Scientist: Which surface of the target does this minibinder cover? The target is an AMP-binding enzyme from Microbacteriaceae, possibly a single domain of it.

Target: MERALASLPGCEACCAVALPDSKLGSIVAVVVEGDADALPTKAQMLGHLRAHLAPQFVPHRLYRAQLLPRTAGGKIRRAAVLDLVTAGEAVRL

Starting binder: SPPPVTLSARQARRVFQLLAELALDYLLNDDDEDGDGDDDEEELAIAFHRFAQRYPDPNDPATIRALRRFVNRHGRNRALRRVLRRVQ

Predicted complex (target, then binder):
Amino acid sequence: MERALASLPGCEACCAVALPDSKLGSIVAVVVEGDADALPTKAQMLGHLRAHLAPQFVPHRLYRAQLLPRTAGGKIRRAAVLDLVTAGEAVRL
Amino acid sequence: SPPPVTLSARQARRVFQLLAELALDYLLNDDDEDGDGDDDEEELAIAFHRFAQRYPDPNDPATIRALRRFVNRHGRNRALRRVLRRVQ
């Protein structure tokens, strides 16, 4: 799903995380790096994802953040992204 | 109560696809329902969401076996009955 969204211009840096949910057990969220005016709309992101993924793999929530935390080697740190989302530091779209 | 449902592997894969769409639509539209929400549809969407986390691949025979059990476990659910009518 990260690869599917990353092919949409403006969404090249993104990270999928699993969030706990009291009803659903767990849901999949994707956090996209960028400002609101530089990113595609939520509808454009979802439309792109639904066109490229089977429905069970489409992420359930979308967030944006100005900067995704990375390792010294430049890889996005999934655990740190999860921490951003759980701390309320990403904007839910 | 309704009798056990027997599904071919092809029918079960089709049911998987329809349930996956139903669960996705529920998750994406959780706060804009018209107030006439179908409790059976919500229950089914939640249950299938959890099912698909464990069994995400409808081409895996283990998924198909698990889905047949899921369908019979939820045999009283009216939304599931509507899905089953579409594939039979």

Colleague: It covers the loop and strand from target Lys23 to Ile27, a helix bearing Leu46 and Arg50, and the stretch from Pro55 to Arg61, mainly using its first two helices. All structures and binding effects here are computed predictions, not experimental measurements.

Scientist: Might a mutant with p.Ala20Leu, p.His49Val and p.Arg50Leu be expected to bind more poorly?

Colleague: Yes, far poorer binding is expected. Originally, binder Ala20 rests on target Pro55, while binder His49 and Arg50, in the second helix, lie against target Leu24 and hydrogen-bond to the backbone of Ser26 and Lys23, respectively. Valine and leucine side chains cannot make those bonds, which may matter, but the mutant has no reliable pose to inspect.

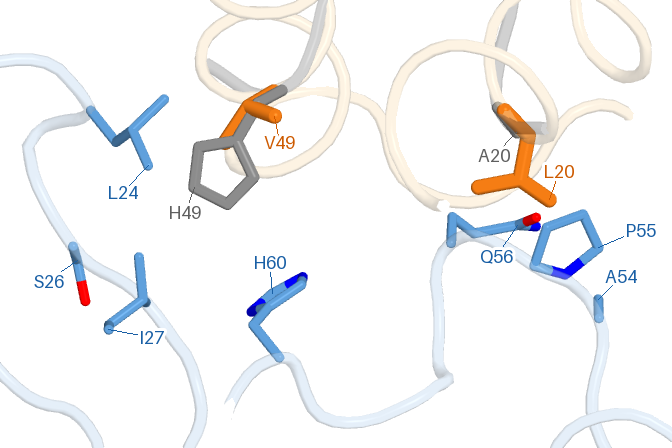
Edits p.His49Val and p.Ala20Leu are overlaid on the earlier pose near target Leu24, Ser26 and Pro55, with old side chains gray, new ones orange and target residues blue. In every panel, a dashed line is a polar contact in that particular model; the discussion ignores those that don't recur across predictions.

Scientist: Any binding penalty from p.Phe16Tyr with p.Leu28Ala?

Colleague: Yes, a large predicted penalty. In the binder's first helix, Tyr16 meets target Gln56 as phenylalanine does. But Ala28 gives up leucine's packing against target Leu46 and His60 and only grazes target Arg50, which also loses its salt bridge to binder Glu21. Lost packing is a plausible cause, though neither edit is isolated.

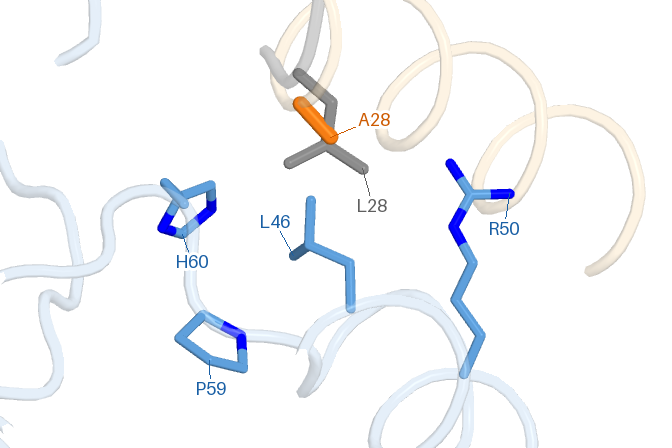
Edit p.Leu28Ala is shown with target Leu46, Arg50 and His60.

Scientist: With p.Phe16Leu, p.Glu21Tyr and p.Arg50Ser, does the binder still hold on as well?

Colleague: No, it is predicted to hold on much less well. The edits replace the ring against target Gln56, the charge paired with target Arg50, and the side chain bonded to target Lys23's backbone. The mutant cannot be placed with confidence, so its contacts are unknown.

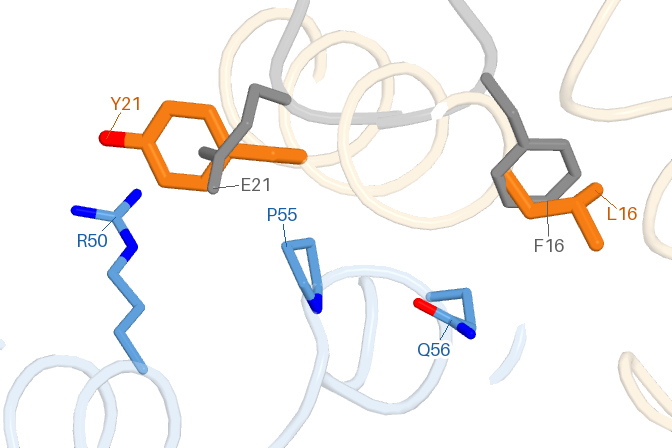
Edits p.Glu21Tyr and p.Phe16Leu are shown with target Arg50, Pro55 and Gln56.

Scientist: Does a mutant with p.Glu21Ala and p.Asp30Glu hold on more tightly?

Colleague: Seemingly not; its modelled grip loosens. Binder Ala21 loses the salt bridge to target Arg50 and most of the contact with Pro55. In a binder loop, the longer Glu30 forms a salt bridge with target Arg92, which aspartate hardly reaches, but apparently that does not compensate.

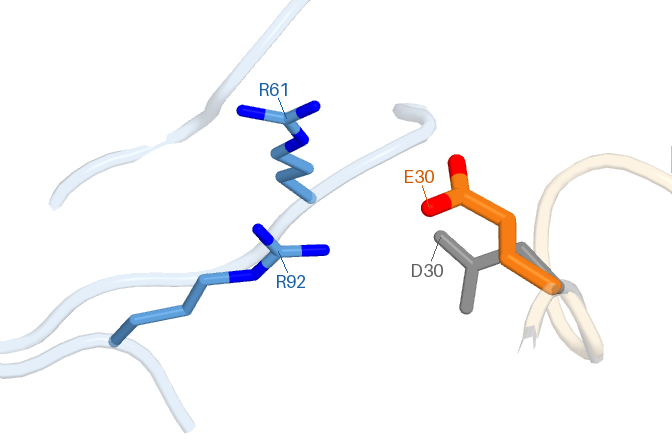
Edit p.Asp30Glu is shown with target Arg61 and Arg92.

Scientist: What is the effect of p.Asp25Asn, p.Leu27Ala and p.Leu28Val?

Colleague: Positive, by prediction, so this mutant replaces the starting design as the current lead. Binder Asn25 swaps a salt bridge with target Arg50 for a hydrogen bond, and binder Glu21's bridge also disappears. Binder Ala27 stays on target His60 but leaves target Leu24, which binder Tyr26 now contacts. Binder Val28 leaves target Leu46 and just brushes His60. With so much lost, the contacts do not readily explain the gain.

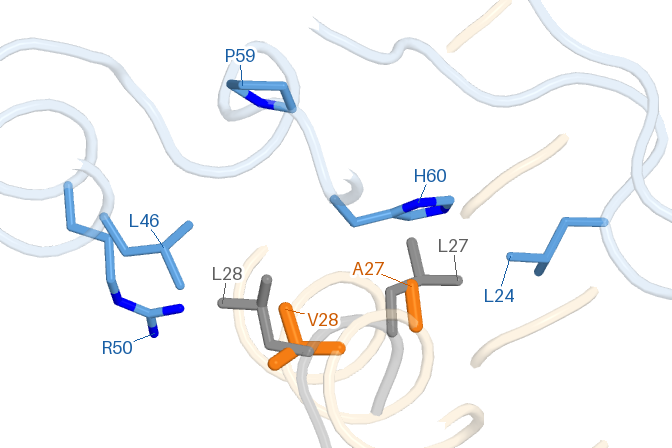
Edits p.Leu28Val and p.Leu27Ala are shown with target Leu24, Leu46 and His60.

Scientist: Do p.Ala20Thr, p.Tyr26Gln and p.Arg50Tyr tighten or loosen the modelled complex?

Colleague: They loosen it greatly in the model, leaving no dependable pose. Threonine adds a branched side chain where binder Ala20 meets target Pro55, glutamine removes the ring lying on target Leu24, and tyrosine replaces the arginine bonded to target Lys23's backbone. Any of these could contribute.

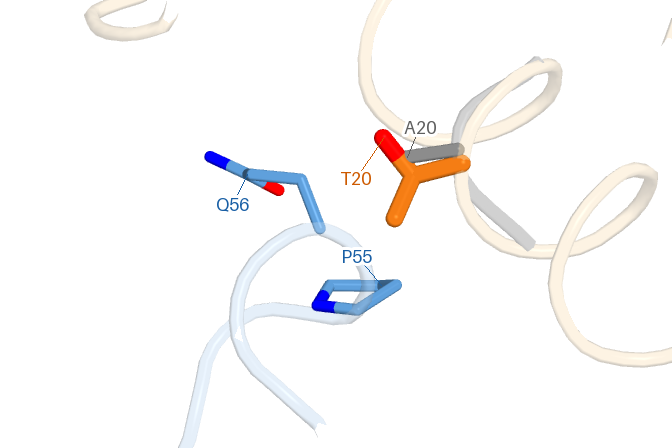
Edit p.Ala20Thr is overlaid on the earlier pose near target Pro55 and Gln56.

Scientist: Might p.Ala27Met with p.Pro56Leu be expected to weaken binding?

Colleague: Yes, much weaker binding is expected. In the current lead, binder Ala27 fits against target His60, while Pro56, in a binder loop, rests on target Phe57 and makes a backbone hydrogen bond to Gln56. Methionine may crowd its site, and losing proline may slacken the loop, but the mutant's placement is too uncertain to tell.

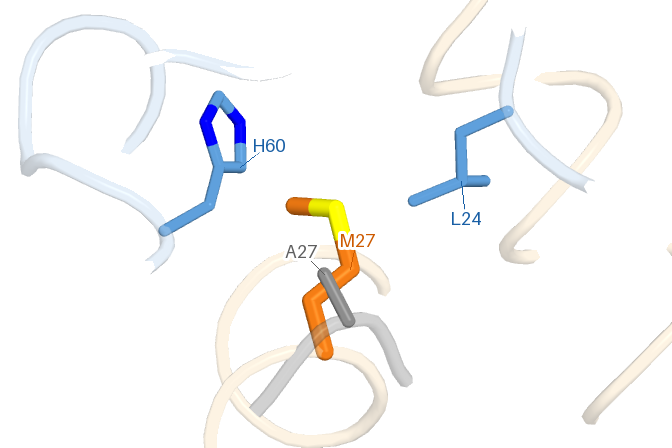
Edit p.Ala27Met is shown with target Leu24 and His60.

Scientist: Any penalty from p.Val28Leu and p.Glu43Asp?

Colleague: None; the prediction is a bonus, and both edits enter the current lead. Restored binder Leu28 packs against target His60, which valine scarcely reaches, although binder Leu24 loses contact with target Arg50. Binder position 43, in the second helix, has no lasting target contact with either side chain. Leucine's reach and helical preference are the likelier explanation, but the edits are not separated.

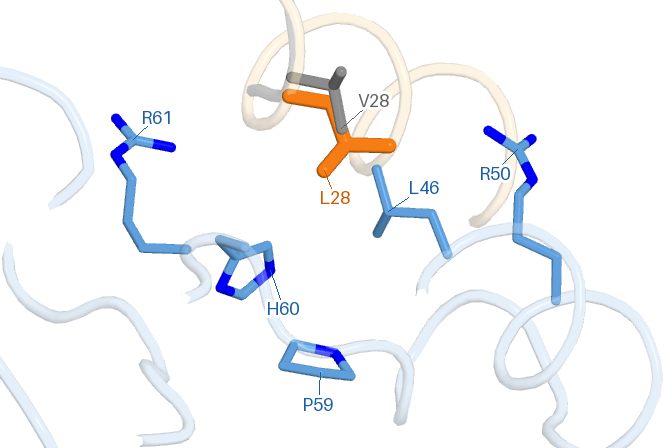
Edit p.Val28Leu is shown with target Leu46, Arg50 and His60.

Scientist: Does a mutant with p.Ala20Gly and p.Leu28Ile still hold on as well?

Colleague: Yes, about as well in the prediction, so the current lead stays. Binder Gly20 nearly loses touch with target Pro55, binder Ile28 keeps the packing on target His60, and binder Leu24 regains target Arg50. Isoleucine seems to offer enough hydrophobic bulk to stand in for leucine.

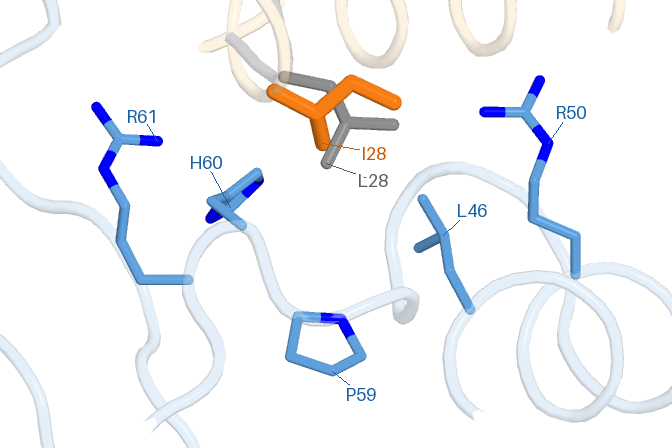
Edit p.Leu28Ile is shown with target Leu46, Arg50 and His60.

Scientist: Do p.Leu24Ala, p.Asp30Gln and p.Gln53Asn give a tighter hold?

Colleague: Seemingly not; the predicted grip loosens sharply. Binder Ala24 keeps target Pro55 but loses Val58, and the shorter binder Asn53 no longer hydrogen-bonds to target Ser26's backbone. Binder Gln30 turns a faint contact with target Arg61 into a hydrogen bond, binder Asp31 pairs with target Arg92, and binder His49 meets target His60. Those gains apparently count for less than the losses.

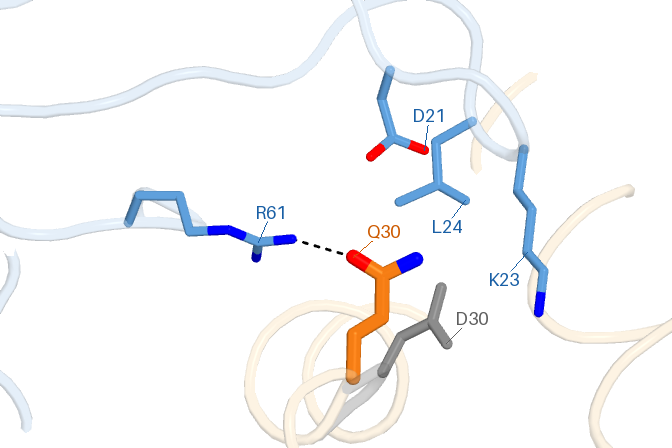
Edit p.Asp30Gln is shown with target Lys23, Leu24 and Arg61.

Scientist: How do p.Glu21Gln, p.Ala27Leu and p.His49Asn affect binding?

Colleague: Negatively, by a wide predicted margin. In the current lead, binder Glu21 again forms a salt bridge with target Arg50, binder Ala27 touches target His60 and bonds through its backbone to Arg61, and binder His49 engages target Leu24 and Ser26. No trustworthy pose emerges for the mutant. The starting design accommodates Leu27, so losing the charge or the histidine ring may matter more.

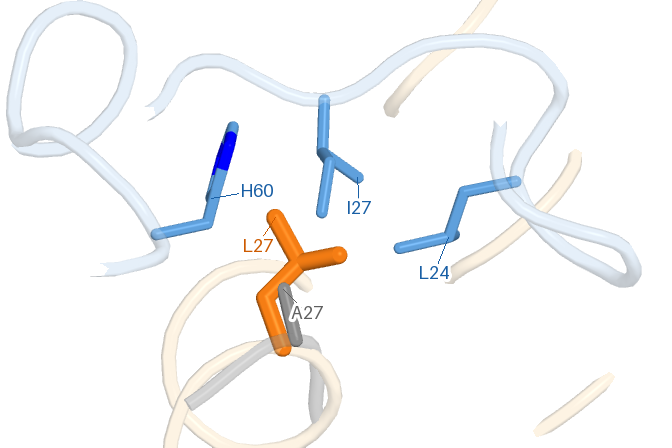
Edit p.Ala27Leu is overlaid on the earlier pose near target Leu24, Ile27 and His60.

Scientist: In the model, do p.Asn25Gln and p.Ile46Arg tighten or loosen the complex?

Colleague: They loosen the modelled complex severely, and its arrangement becomes uncertain. Glutamine lengthens the side chain that hydrogen-bonds to target Arg50. Arginine puts a positive charge where binder Ile46 covers target Leu24, near target Lys23, plausibly a poor match for both.

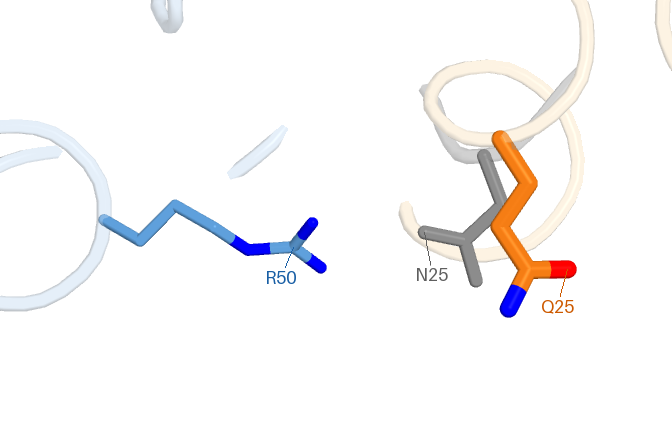
Edit p.Asn25Gln is overlaid on the earlier pose near target Arg50.

Scientist: Might a mutant with p.Glu33Asp and p.Gly75Leu bind more poorly?

Colleague: No; binding is expected to be similar, and neither edit is kept. Both positions lie in binder loops without persistent target contact before or after, which probably explains the indifference.

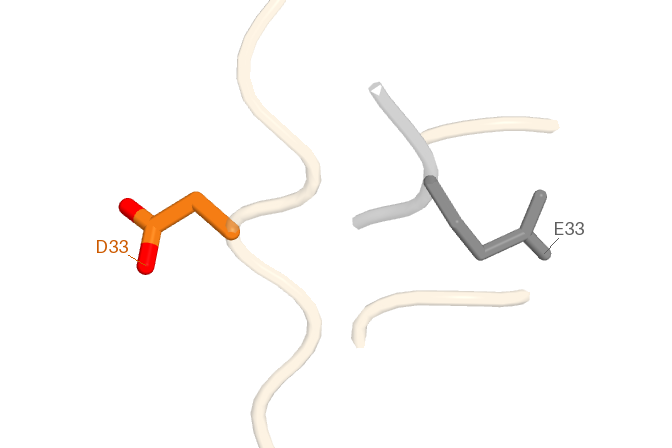
Edit p.Glu33Asp is shown with the old binder overlaid on the new pose and no target residue near enough to draw.

Scientist: Any binding penalty from p.Leu24Phe and p.Tyr26Arg?

Colleague: Yes, a heavy one is predicted. Binder Leu24 normally nestles against target Pro55 and Val58, and binder Tyr26 against target Leu24. A rigid phenyl ring may fit the first site badly, and a charge may not suit the second, though there is no credible pose to check.

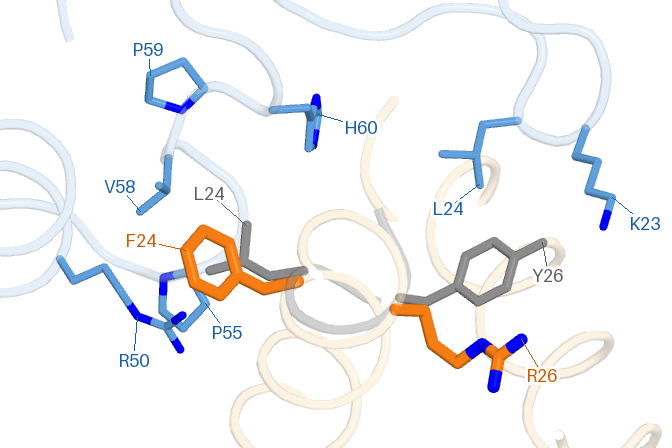
Edits p.Leu24Phe and p.Tyr26Arg are overlaid on the earlier pose near target Leu24, Pro55 and Val58.

Scientist: With p.His49Leu, p.Ala52Asn and p.Pro56Ile, does the binder hold on as well as before?

Colleague: No, its computed hold is far weaker. Leucine cannot reproduce binder His49's hydrogen bond to target Ser26, and isoleucine lacks the proline ring that meets target Phe57. Binder Ala52 only skims target Gln56, and what asparagine does there is unknown because the mutant's position is unresolved.

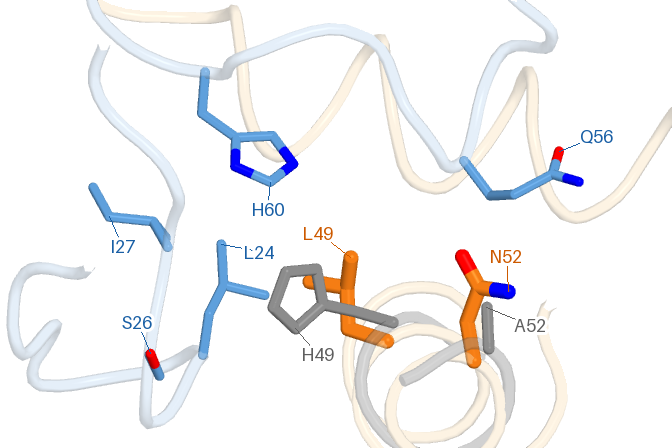
Edits p.His49Leu and p.Ala52Asn are overlaid on the earlier pose near target Leu24, Ser26 and Gln56.

Scientist: Does a mutant with p.Leu24Phe, p.Gln53Tyr and p.Pro56Glu hold on more tightly?

Colleague: Seemingly not; its predicted grip is much looser, with no convincing pose. The replaced binder residues supply packing on target Pro55 and Val58, a hydrogen bond to Ser26, and contact with Gln56 and Phe57. Bulkier rings or a charge beside target Phe57 could each be disruptive.

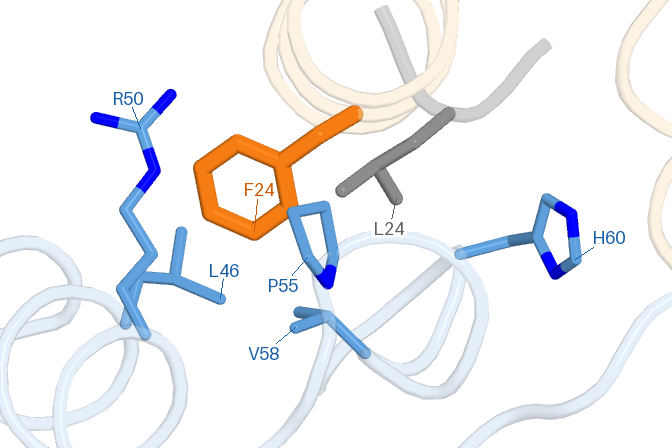
Edit p.Leu24Phe is shown with target Arg50, Pro55 and Val58.

Scientist: Which design comes out best overall?

Colleague: The current lead, carrying p.Asp25Asn, p.Leu27Ala and p.Glu43Asp, with Leu28 restored. It is predicted to bind better than the start, and its interface is modelled with confidence.

Final binder: SPPPVTLSARQARRVFQLLAELALNYALNDDDEDGDGDDDEEDLAIAFHRFAQRYPDPNDPATIRALRRFVNRHGRNRALRRVLRRVQ

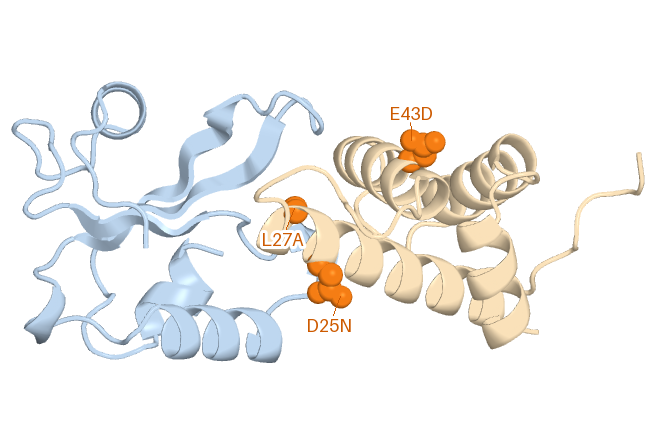
The final complex shows the target in pale blue and the binder in pale orange, with side chains that differ from the start as orange spheres.

Scientist: So what does this target want from a binder?

Colleague: Every mutant combines edits, so preferences at single positions are inferences. Along the binder's first helix, the predictions favor closely fitted packing: Phe16 on target Gln56, a small residue at 20 on target Pro55, Leu24 on target Pro55 and Val58, and Tyr26 on target Leu24. Target His60 suits alanine at binder 27 beside leucine or isoleucine at 28, while target Arg50 takes the binder's acidic Glu21 and polar Asn25.

Further along the binder, they favor Glu42 paired with target Lys23, hydrophobic Ile46 on target Leu24, and Pro56 on target Phe57. Binder His49, Arg50 and Gln53 supply hydrogen bonds to the target's backbone. The predictions argue against replacing those donors or the proline, enlarging binder position 20, resizing binder Leu24, putting charges on hydrophobic contacts, or trading central contacts for peripheral salt bridges.